Target, a PqqD family protein from Streptosporangiales: MDLQHFPIREKEVRAYRVDGKTILFRYLDRYQTNEVGGFIVARCDARHTVDDIVLSLMERYEIDRERALGAVTGFLRDMRAKGFLRLTDKNEA

Starting binder, a 122-residue nanobody: QVQLVETGGGLVQAGGSLRLSCAASGNIFIIDFMGWYRQAPGKQRELVAAIESDGTASYADSVQGRFTISRDNAKNAVYLQMNSLTPEDTAVYFCNAIVLVDEEEPTFEEYWGQGTQVTVSS

This is the structural model for those sequences.
């Protein structure tokens, strides 16, 4: 996974923050994240690189880079496989 | 609090039609997402139709072309027209809504109805 790429939600994906969790819909595909997953999804806006999200997670949850990197890349890989997001090589701000 | 009430379930013969209604009441600013789930005995609950605030509707393959979801935003209601019913459509149908209660504190809340039984006999 290229840490300088920009995660972005697919345009069809709706995200709802409900009771500390995030619910994602892509058409009828529904997925509910935990708090950490919701934090990551909120930054999948084509304005943060993967590495930017890693640094943000380290600061917010006071964890080291190895743990933050594993959490972010694991989550992004899973969400990409489910069709909720993609990685782009450019800032689409 | 928000309360969802389903109506319109019942017994119908195969090939028949039913119209389900779900009315939302309580302190609601906007309902952003409404959906119909169903759960047959021994199966997991599945989302069969959903409608967004702008009227965009989506359907499961198993009901596409037979079911139509619609909403009335003024009444905070959603409807499911079910045509060409088969015994495989027999299930408890649940209304689901994701709502924004307060414009100034934009936190969503999720609500479920208690369900309405639909039974399709051959």
């Amino acid at each position: 996974m290229d840490l300088q790429h920009f995660p972005i939600r697919e345009k069809e994906v709706r995200a709802y923050r409900v009771d500390g969790k995030t619910i994602l819909f892509r058409y009828l595909d529904r997925y509910q994240t935990n708090e950490v997953g919701g934090f990551i999804v909120a930054r999948c806006d084509a304005r943060h690189t993967v590495d930017d999200i890693v640094l943000s997670l380290m600061e917010r949850y006071e964890i080291d880079r190895e743990r933050a990197l594993g959490a972010v890349t694991g989550f992004l890989r899973d969400m990409r496989a489910k069709g909720f997001l993609r990685l782009t090589d450019k800032n689409e701000a | 609090q928000v309360q969802l009430v389903e109506t319109g379930g019942g017994l119908v013969q195969a090939g028949g039609s039913l119209r389900l209604s779900c009315a939302a009441s309580g302190n609601i600013f906007i309902i952003d997402f409404m959906g119909w789930y169903r759960q047959a005995p021994g199966k997991q609950r599945e989302l069969v139709a959903a409608i967004e605030s702008d009227g965009t509707a989506s359907y499961a393959d198993s009901v596409q072309g037979r079911f139509t979801i619609s909403r009335d935003n003024a009444k905070n209601a959603v409807y499911l027209q079910m045509n060409s019913l088969t015994p495989e459509d027999t299930a408890v149908y649940f209304c689901n809504a994701i709502v924004l209660v307060d414009e100034e504190e934009p936190t969503f809340e999720e609500y479920w109805g208690q369900g309405t039984q639909v039974t399709v006999s051959s």

The site comprises the target's strand residues R14, Y16, R17, V18, I23, F25 and R30 and loop residues D19, Y27 and L28. It offers aromatic and aliphatic surface among positively charged arginines. Numbering is sequential along each chain, without an antibody scheme, and every substitution is in the binder. All structures and binding effects here are computed estimates, and none has been measured.

## Mutant 1: S58D and F108Y

Binder S58, in CDR2, rests against target L28. F108, in CDR3, lies against target Y16 and shares a backbone hydrogen bond with R17. When both substitutions are modeled, the complex is stabilized, and this mutant becomes the current lead.

D58 reaches target Y27 as well as L28, and Y108 keeps the phenylalanine's contacts, although binder D32 loses a hydrogen bond to Y16. Broader loop contact may help, but neither substitution can be credited alone.

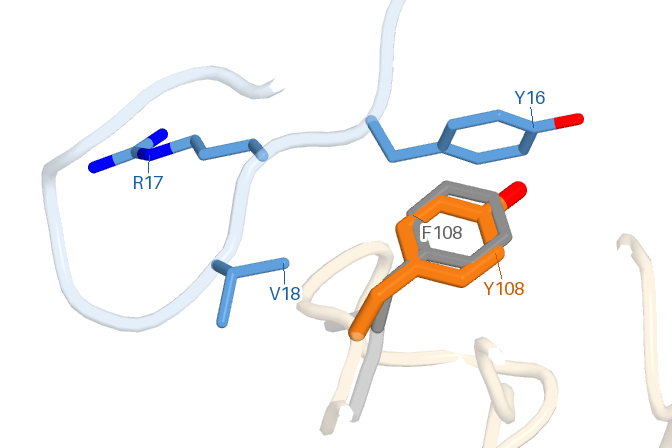
F108Y beside target Y16, R17 and V18, with the old side chain gray, the new one orange and target residues blue. In every panel, a dashed line is a polar contact in that particular model; the description keeps to bonds found in a majority of the models.

## Mutant 2: Y108N

Y108N replaces the ring lying against target Y16 with a small amide. Relative to the current lead, the predicted interaction is neither stronger nor weaker, so Y108 stays.

N108 only grazes target residues Y16 through D19, and the backbone bond to R17 is gone. Neither the ring nor that bond appears indispensable.

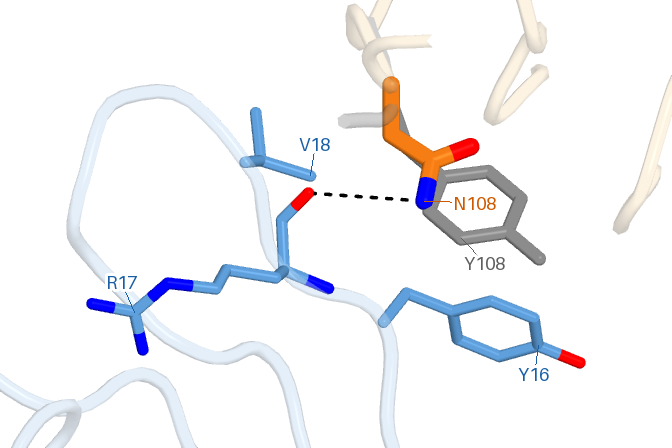
Y108N with target Y16, R17 and V18.

## Mutant 3: F33L and A50W

Binder F33, in CDR1, contacts target Y16 and F25, while A50, in CDR2, just brushes L28. Together the substitutions are predicted to reduce affinity sharply.

No reliable bound arrangement emerges. Leucine may cover the target's rings poorly, or tryptophan may overfill the space left by alanine.

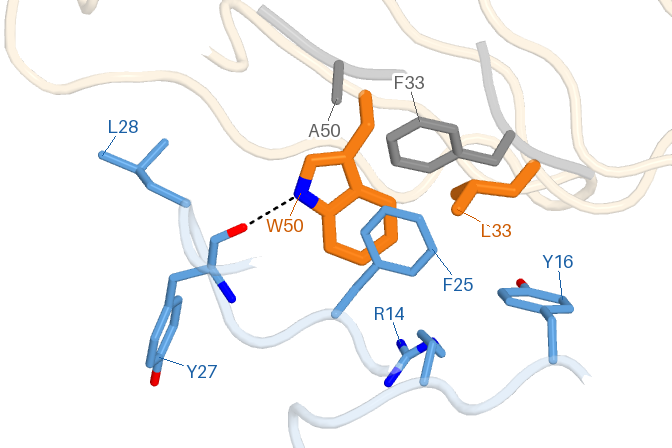
F33L and A50W with target R14, Y16, F25, Y27 and L28.

## Mutant 4: D32I and Y108F

Binder D32, in CDR1, and Y108 both touch target Y16, and Y108 also bonds to the R17 backbone. Following these substitutions, the binder is expected to bind much less tightly.

Its placement on the target becomes uncertain. Since the starting design accommodates F108, suspicion falls on D32I, which removes a negative charge facing an arginine-rich site.

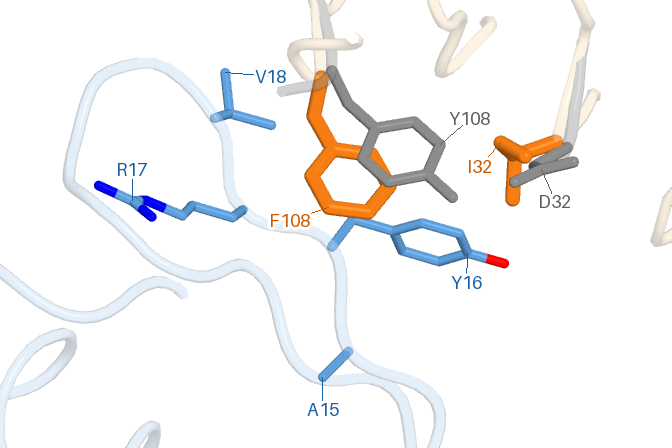
Y108F and D32I, overlaid on the current lead's pose, with target A15, Y16, R17 and V18.

## Mutant 5: E110Y

Binder E110, in CDR3, forms a salt bridge with target R30. The model indicates that E110Y greatly weakens the interface.

The mutant cannot be positioned with confidence. Tyrosine is bulkier and uncharged, and the loss of the carboxylate that pairs with R30 is the likely cause.

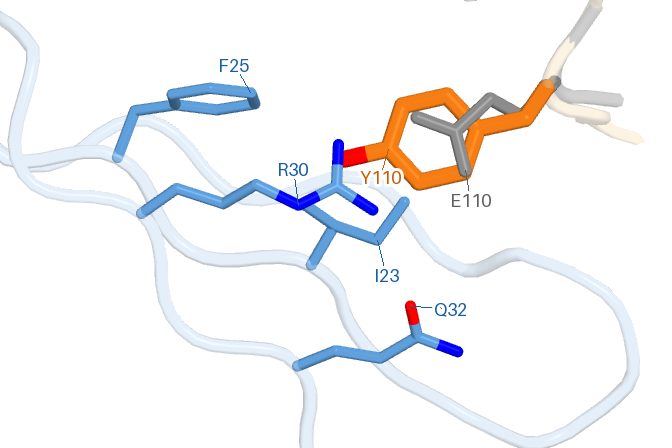
E110Y, overlaid on the current lead's pose, with target I23, F25, R30 and Q32.

## Mutant 6: D32W and I98F

Binder D32 touches target Y16, and I98, in CDR3, sits against Y16 and F25. With aromatic residues modeled at both positions, the complex is strongly destabilized.

No dependable binding mode is found. Either larger side chain might crowd Y16, and D32W also removes a charge.

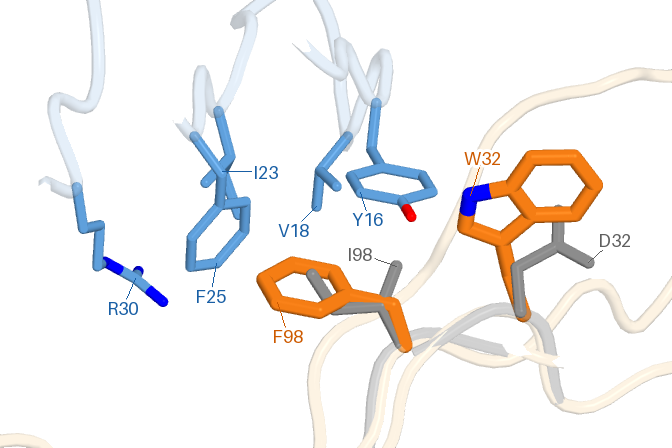
I98F and D32W, overlaid on the current lead's pose, with target Y16, V18, I23, F25 and R30.

## Mutant 7: F33M and A50V

These substitutions exchange the binder ring that meets target Y16 and F25 and enlarge the alanine near L28. They make the predicted interaction far weaker than the current lead's.

M33 still reaches both rings, and V50 skims Y27 and L28. In the binder framework, however, Y37 loses its hydrogen bond to target R30 and L47 loses contact with F25, suggesting that the nanobody sits differently.

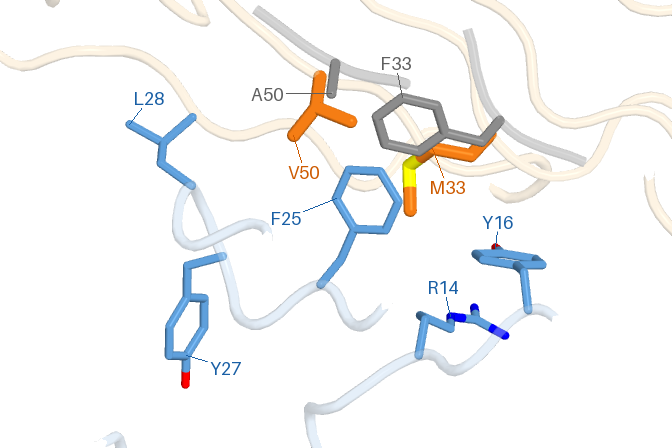
F33M and A50V with target R14, Y16, F25, Y27 and L28.

## Mutant 8: Y108G

Y108G removes the side chain that lies against target Y16. The change is computed to lower affinity.

The backbone bond to target R17 survives. Binder P106 gains another to R17, while L100 contacts Y16 and D32 hydrogen-bonds to it, yet these additions do not compensate. Because asparagine is tolerated here, glycine's flexibility may matter more than the missing ring.

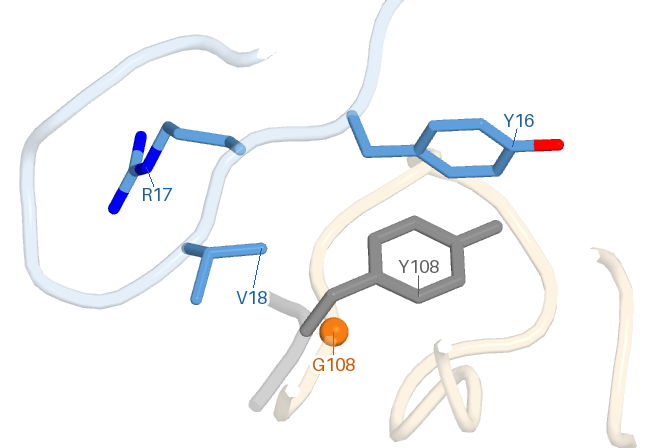
Y108G with target Y16, R17 and V18.

## Mutant 9: D58R

Binder D58 lies against target Y27 and L28. With its charge reversed by D58R, the binder is predicted to hold the target less tightly.

R58 keeps the Y27 contact but gives up L28. That loss may explain the result, along with a positive charge poorly suited to a site that includes R14.

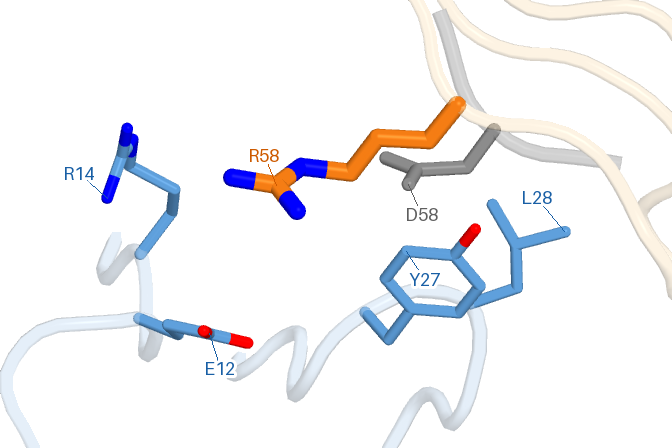
D58R with target E12, R14, Y27 and L28.

## Mutant 10: E52F and Y108H

Binder E52, in CDR2, rests against target R14 and forms a salt bridge with it. Y108 contacts Y16 and the R17 backbone. In the model, the substitutions strengthen the interface, and this mutant becomes the current lead.

F52 contacts both R14 and F25, H108 preserves the tyrosine's interactions, and binder I98 now reaches target I23. A ring can lie along an arginine while covering neighboring nonpolar surface, which may outweigh the lost salt bridge. The contribution of H108 is not separated out.

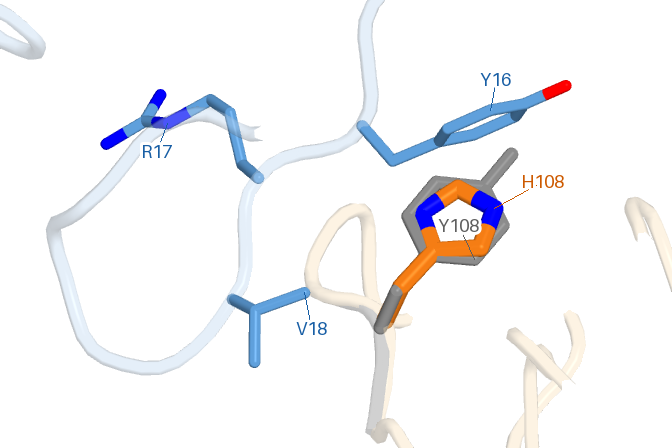
Y108H with target Y16, R17 and V18.

## Mutant 11: D54T and I98V

In the current lead, binder D54 of CDR2 forms a salt bridge with target R14, and I98 touches Y16, I23 and F25. When D54T and I98V are modeled, the complex is severely destabilized.

The prediction yields no trustworthy placement. Removing a charge pair while shortening a nonpolar side chain plausibly loosens separate parts of the interface at once.

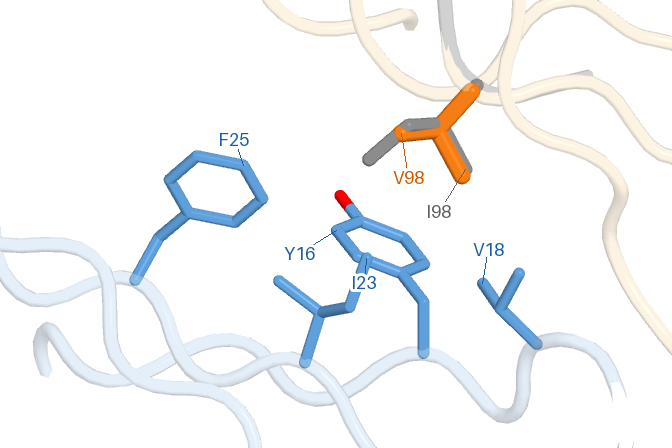
I98V with target Y16, V18, I23 and F25.

## Mutant 12: Y59L and I98V

Here the shortening of I98, which spans target Y16, I23 and F25, accompanies a change at binder Y59, in marginal contact with L28. The predicted interaction is weaker than in the current lead.

L59 remains marginal, while V98 retains only Y16 and binder F33 loses its contact with that ring. Binder T56 gains a hydrogen bond to R14, and E110 touches I23. Valine is probably too short, and the milder penalty than in mutant 11 hints that D54 matters too.

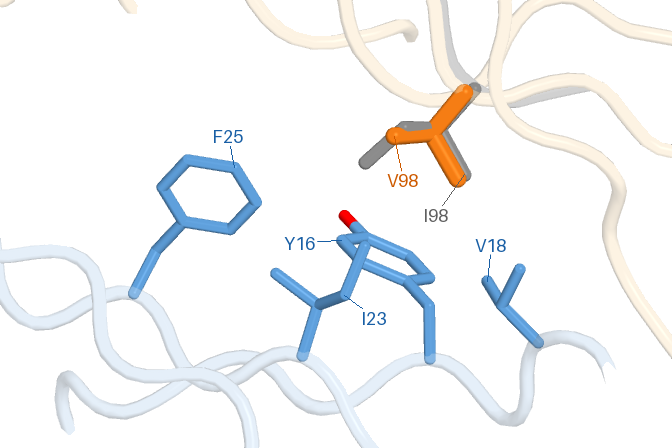
I98V with target Y16, V18, I23 and F25.

## Mutant 13: F33Y and E109V

F33Y adds a hydroxyl to the binder ring contacting target Y16 and F25. E109V alters a CDR3 residue that grazes V18. The pair is expected to cause a large loss of affinity.

Y33 keeps only F25, V109 stays peripheral, and binder L47 leaves F25. New contacts from binder F52 to Y16, T56 to R14 and N96 to R30 do not make up the difference. The hydroxyl may disturb a close fit, although the lost charge at 109 could contribute.

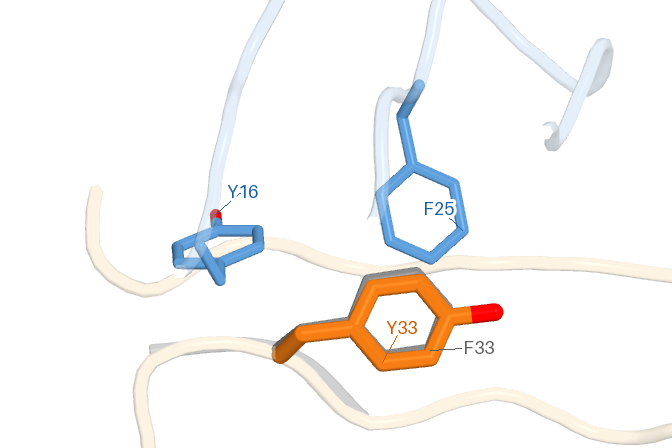
F33Y with target Y16 and F25.

## Mutant 14: F52Q and D54Y

Binder F52 covers target R14 and F25, and D54 pairs with the charge of R14. After these substitutions, the binder is predicted to bind less tightly.

Q52 touches and hydrogen-bonds to R14 but misses F25. Y54 makes no persistent contact, and binder I98 loses target I23. A neutral hydrogen bond seems a poor exchange for aromatic contact plus a salt bridge.

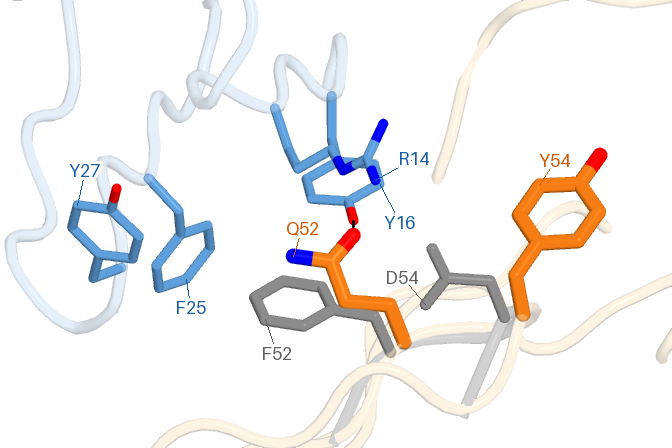
F52Q and D54Y with target R14, Y16, F25 and Y27.

## Mutant 15: P106E

Binder P106, in CDR3, has no lasting contact with the target. The model finds that P106E strengthens the interface, making this mutant the current lead.

E106 only brushes target R17, while binder T56 gains a hydrogen bond to R14. Direct contact explains little of the gain. Longer-range attraction to the arginines or a backbone freed from proline's constraint might be responsible.

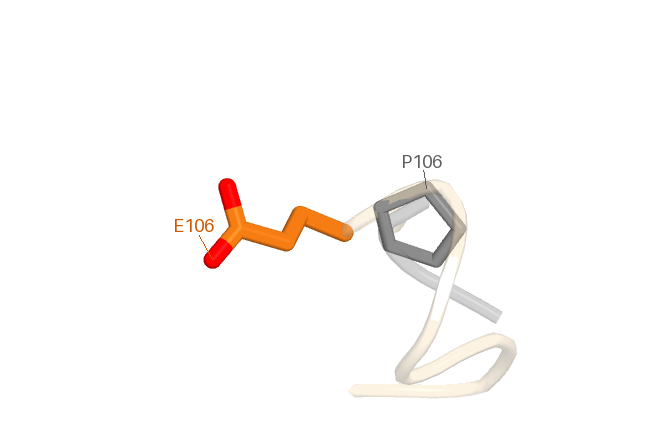
P106E, with no target residue near enough to be drawn.

## Mutant 16: D58E and E110R

D58E lengthens the binder acid beside target Y27 and L28, and E110R reverses the charge paired with R30. The modeled complex is markedly destabilized.

E58 keeps both loop contacts. R110 touches I23 but places positive charge near R30, while binder Y37 loses its bond to R30 and I98 loses I23. Repulsion is the likely cause, consistent with E110Y in mutant 5.

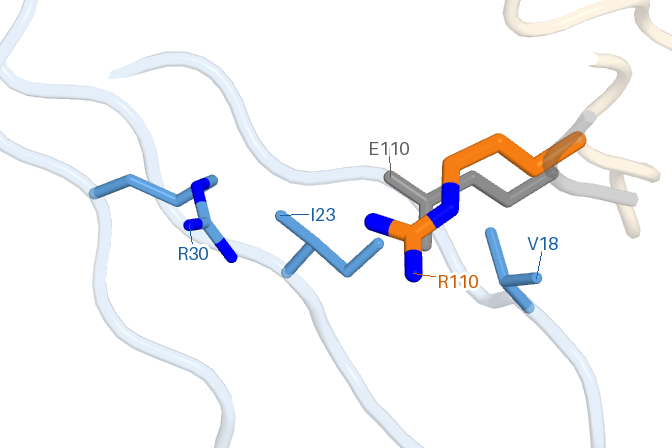
E110R with target V18, I23 and R30.

## Mutant 17: F33I and T56V

Binder F33 meets target Y16 and F25, and T56, in CDR2, hydrogen-bonds to R14. Compared with the current lead, the mutant has a much weaker predicted interaction.

I33 touches both rings, but V56 lacks the hydroxyl and scarcely meets R14. Binder I98 also loses I23. Both the missing hydrogen bond and the exchange of a flat ring for a branched chain may contribute.

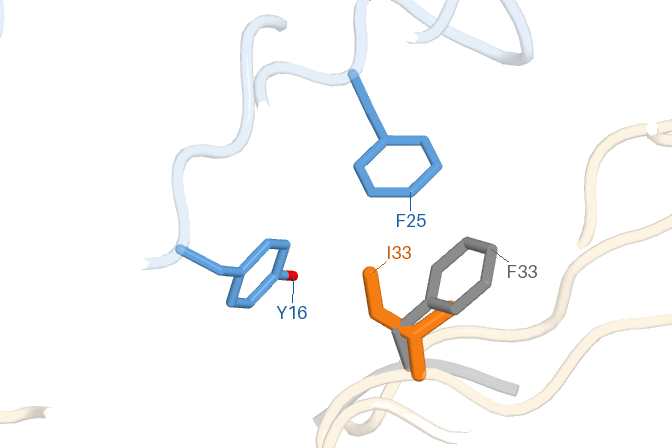
F33I with target Y16 and F25.

## Mutant 18: T107W

Binder T107, in CDR3, makes glancing contact with target R17. T107W is predicted to be an affinity-reducing change.

W107 engages R17 no more than threonine does, so its bulk adds no appreciable contact. The contacts leave the decline unexplained.

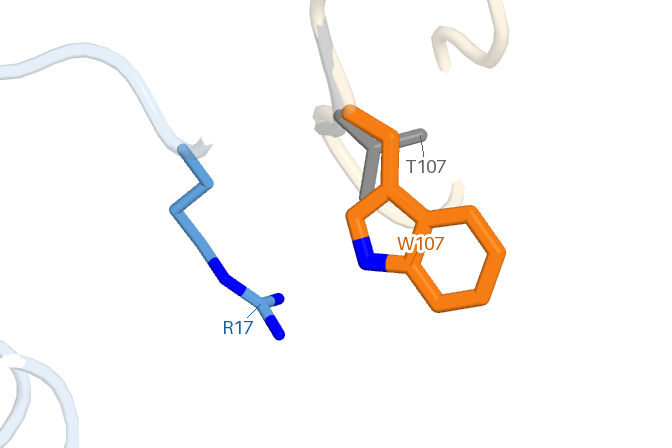
T107W with target R17.

## Mutant 19: D32W and A50Y

Binder D32 lies against target Y16, and A50 is the small residue previously seen near L28. With both made aromatic, the binder is expected to bind far less tightly.

No convincing bound arrangement remains. Crowding at either position, or loss of the aspartate's charge, could account for this.

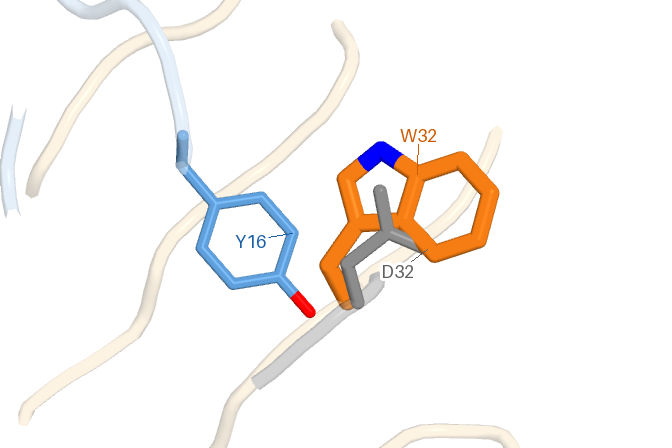
D32W with target Y16.

## What the target favors

The best design overall is mutant 15, which carries E52F, S58D, P106E and F108H. Its modeled interface is confident, and its predicted binding is far better than that of the starting nanobody.

Final sequence: QVQLVETGGGLVQAGGSLRLSCAASGNIFIIDFMGWYRQAPGKQRELVAAIFSDGTADYADSVQGRFTISRDNAKNAVYLQMNSLTPEDTAVYFCNAIVLVDEEEETHEEYWGQGTQVTVSS

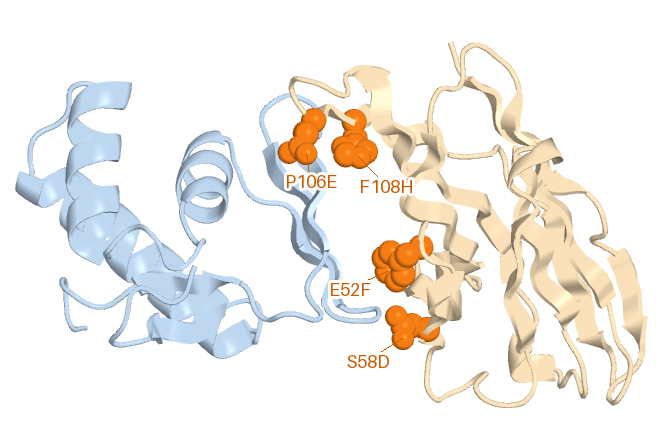
The final complex, with the target pale blue, the binder pale orange and the side chains that differ from the start as orange spheres.

The predictions favor a closely fitted nonpolar center over target Y16, I23 and F25, supplied by binder F33, I98 and F52 with framework L47. Phenylalanine at 33, isoleucine at 98, aspartate at 32 and alanine at 50 are best retained. Every mutant altering them fares worse, although each also carries a second substitution.

Around this center, the target's arginines favor acids and hydrogen-bonding partners. Binder E110 and Y37 engage R30, while D54 and T56 engage R14, with the F52 ring alongside. Aspartate at 58 suits the Y27 and L28 loop better than arginine, and glutamate at 106 improves on proline with little direct contact. Position 108 is more permissive, accepting an aromatic ring or asparagine, though glycine is disfavored.

The predictions argue against added positive charge at 58 or 110, removal of the acids at 54 and 110, and large aromatic side chains at 32, 50 or 107.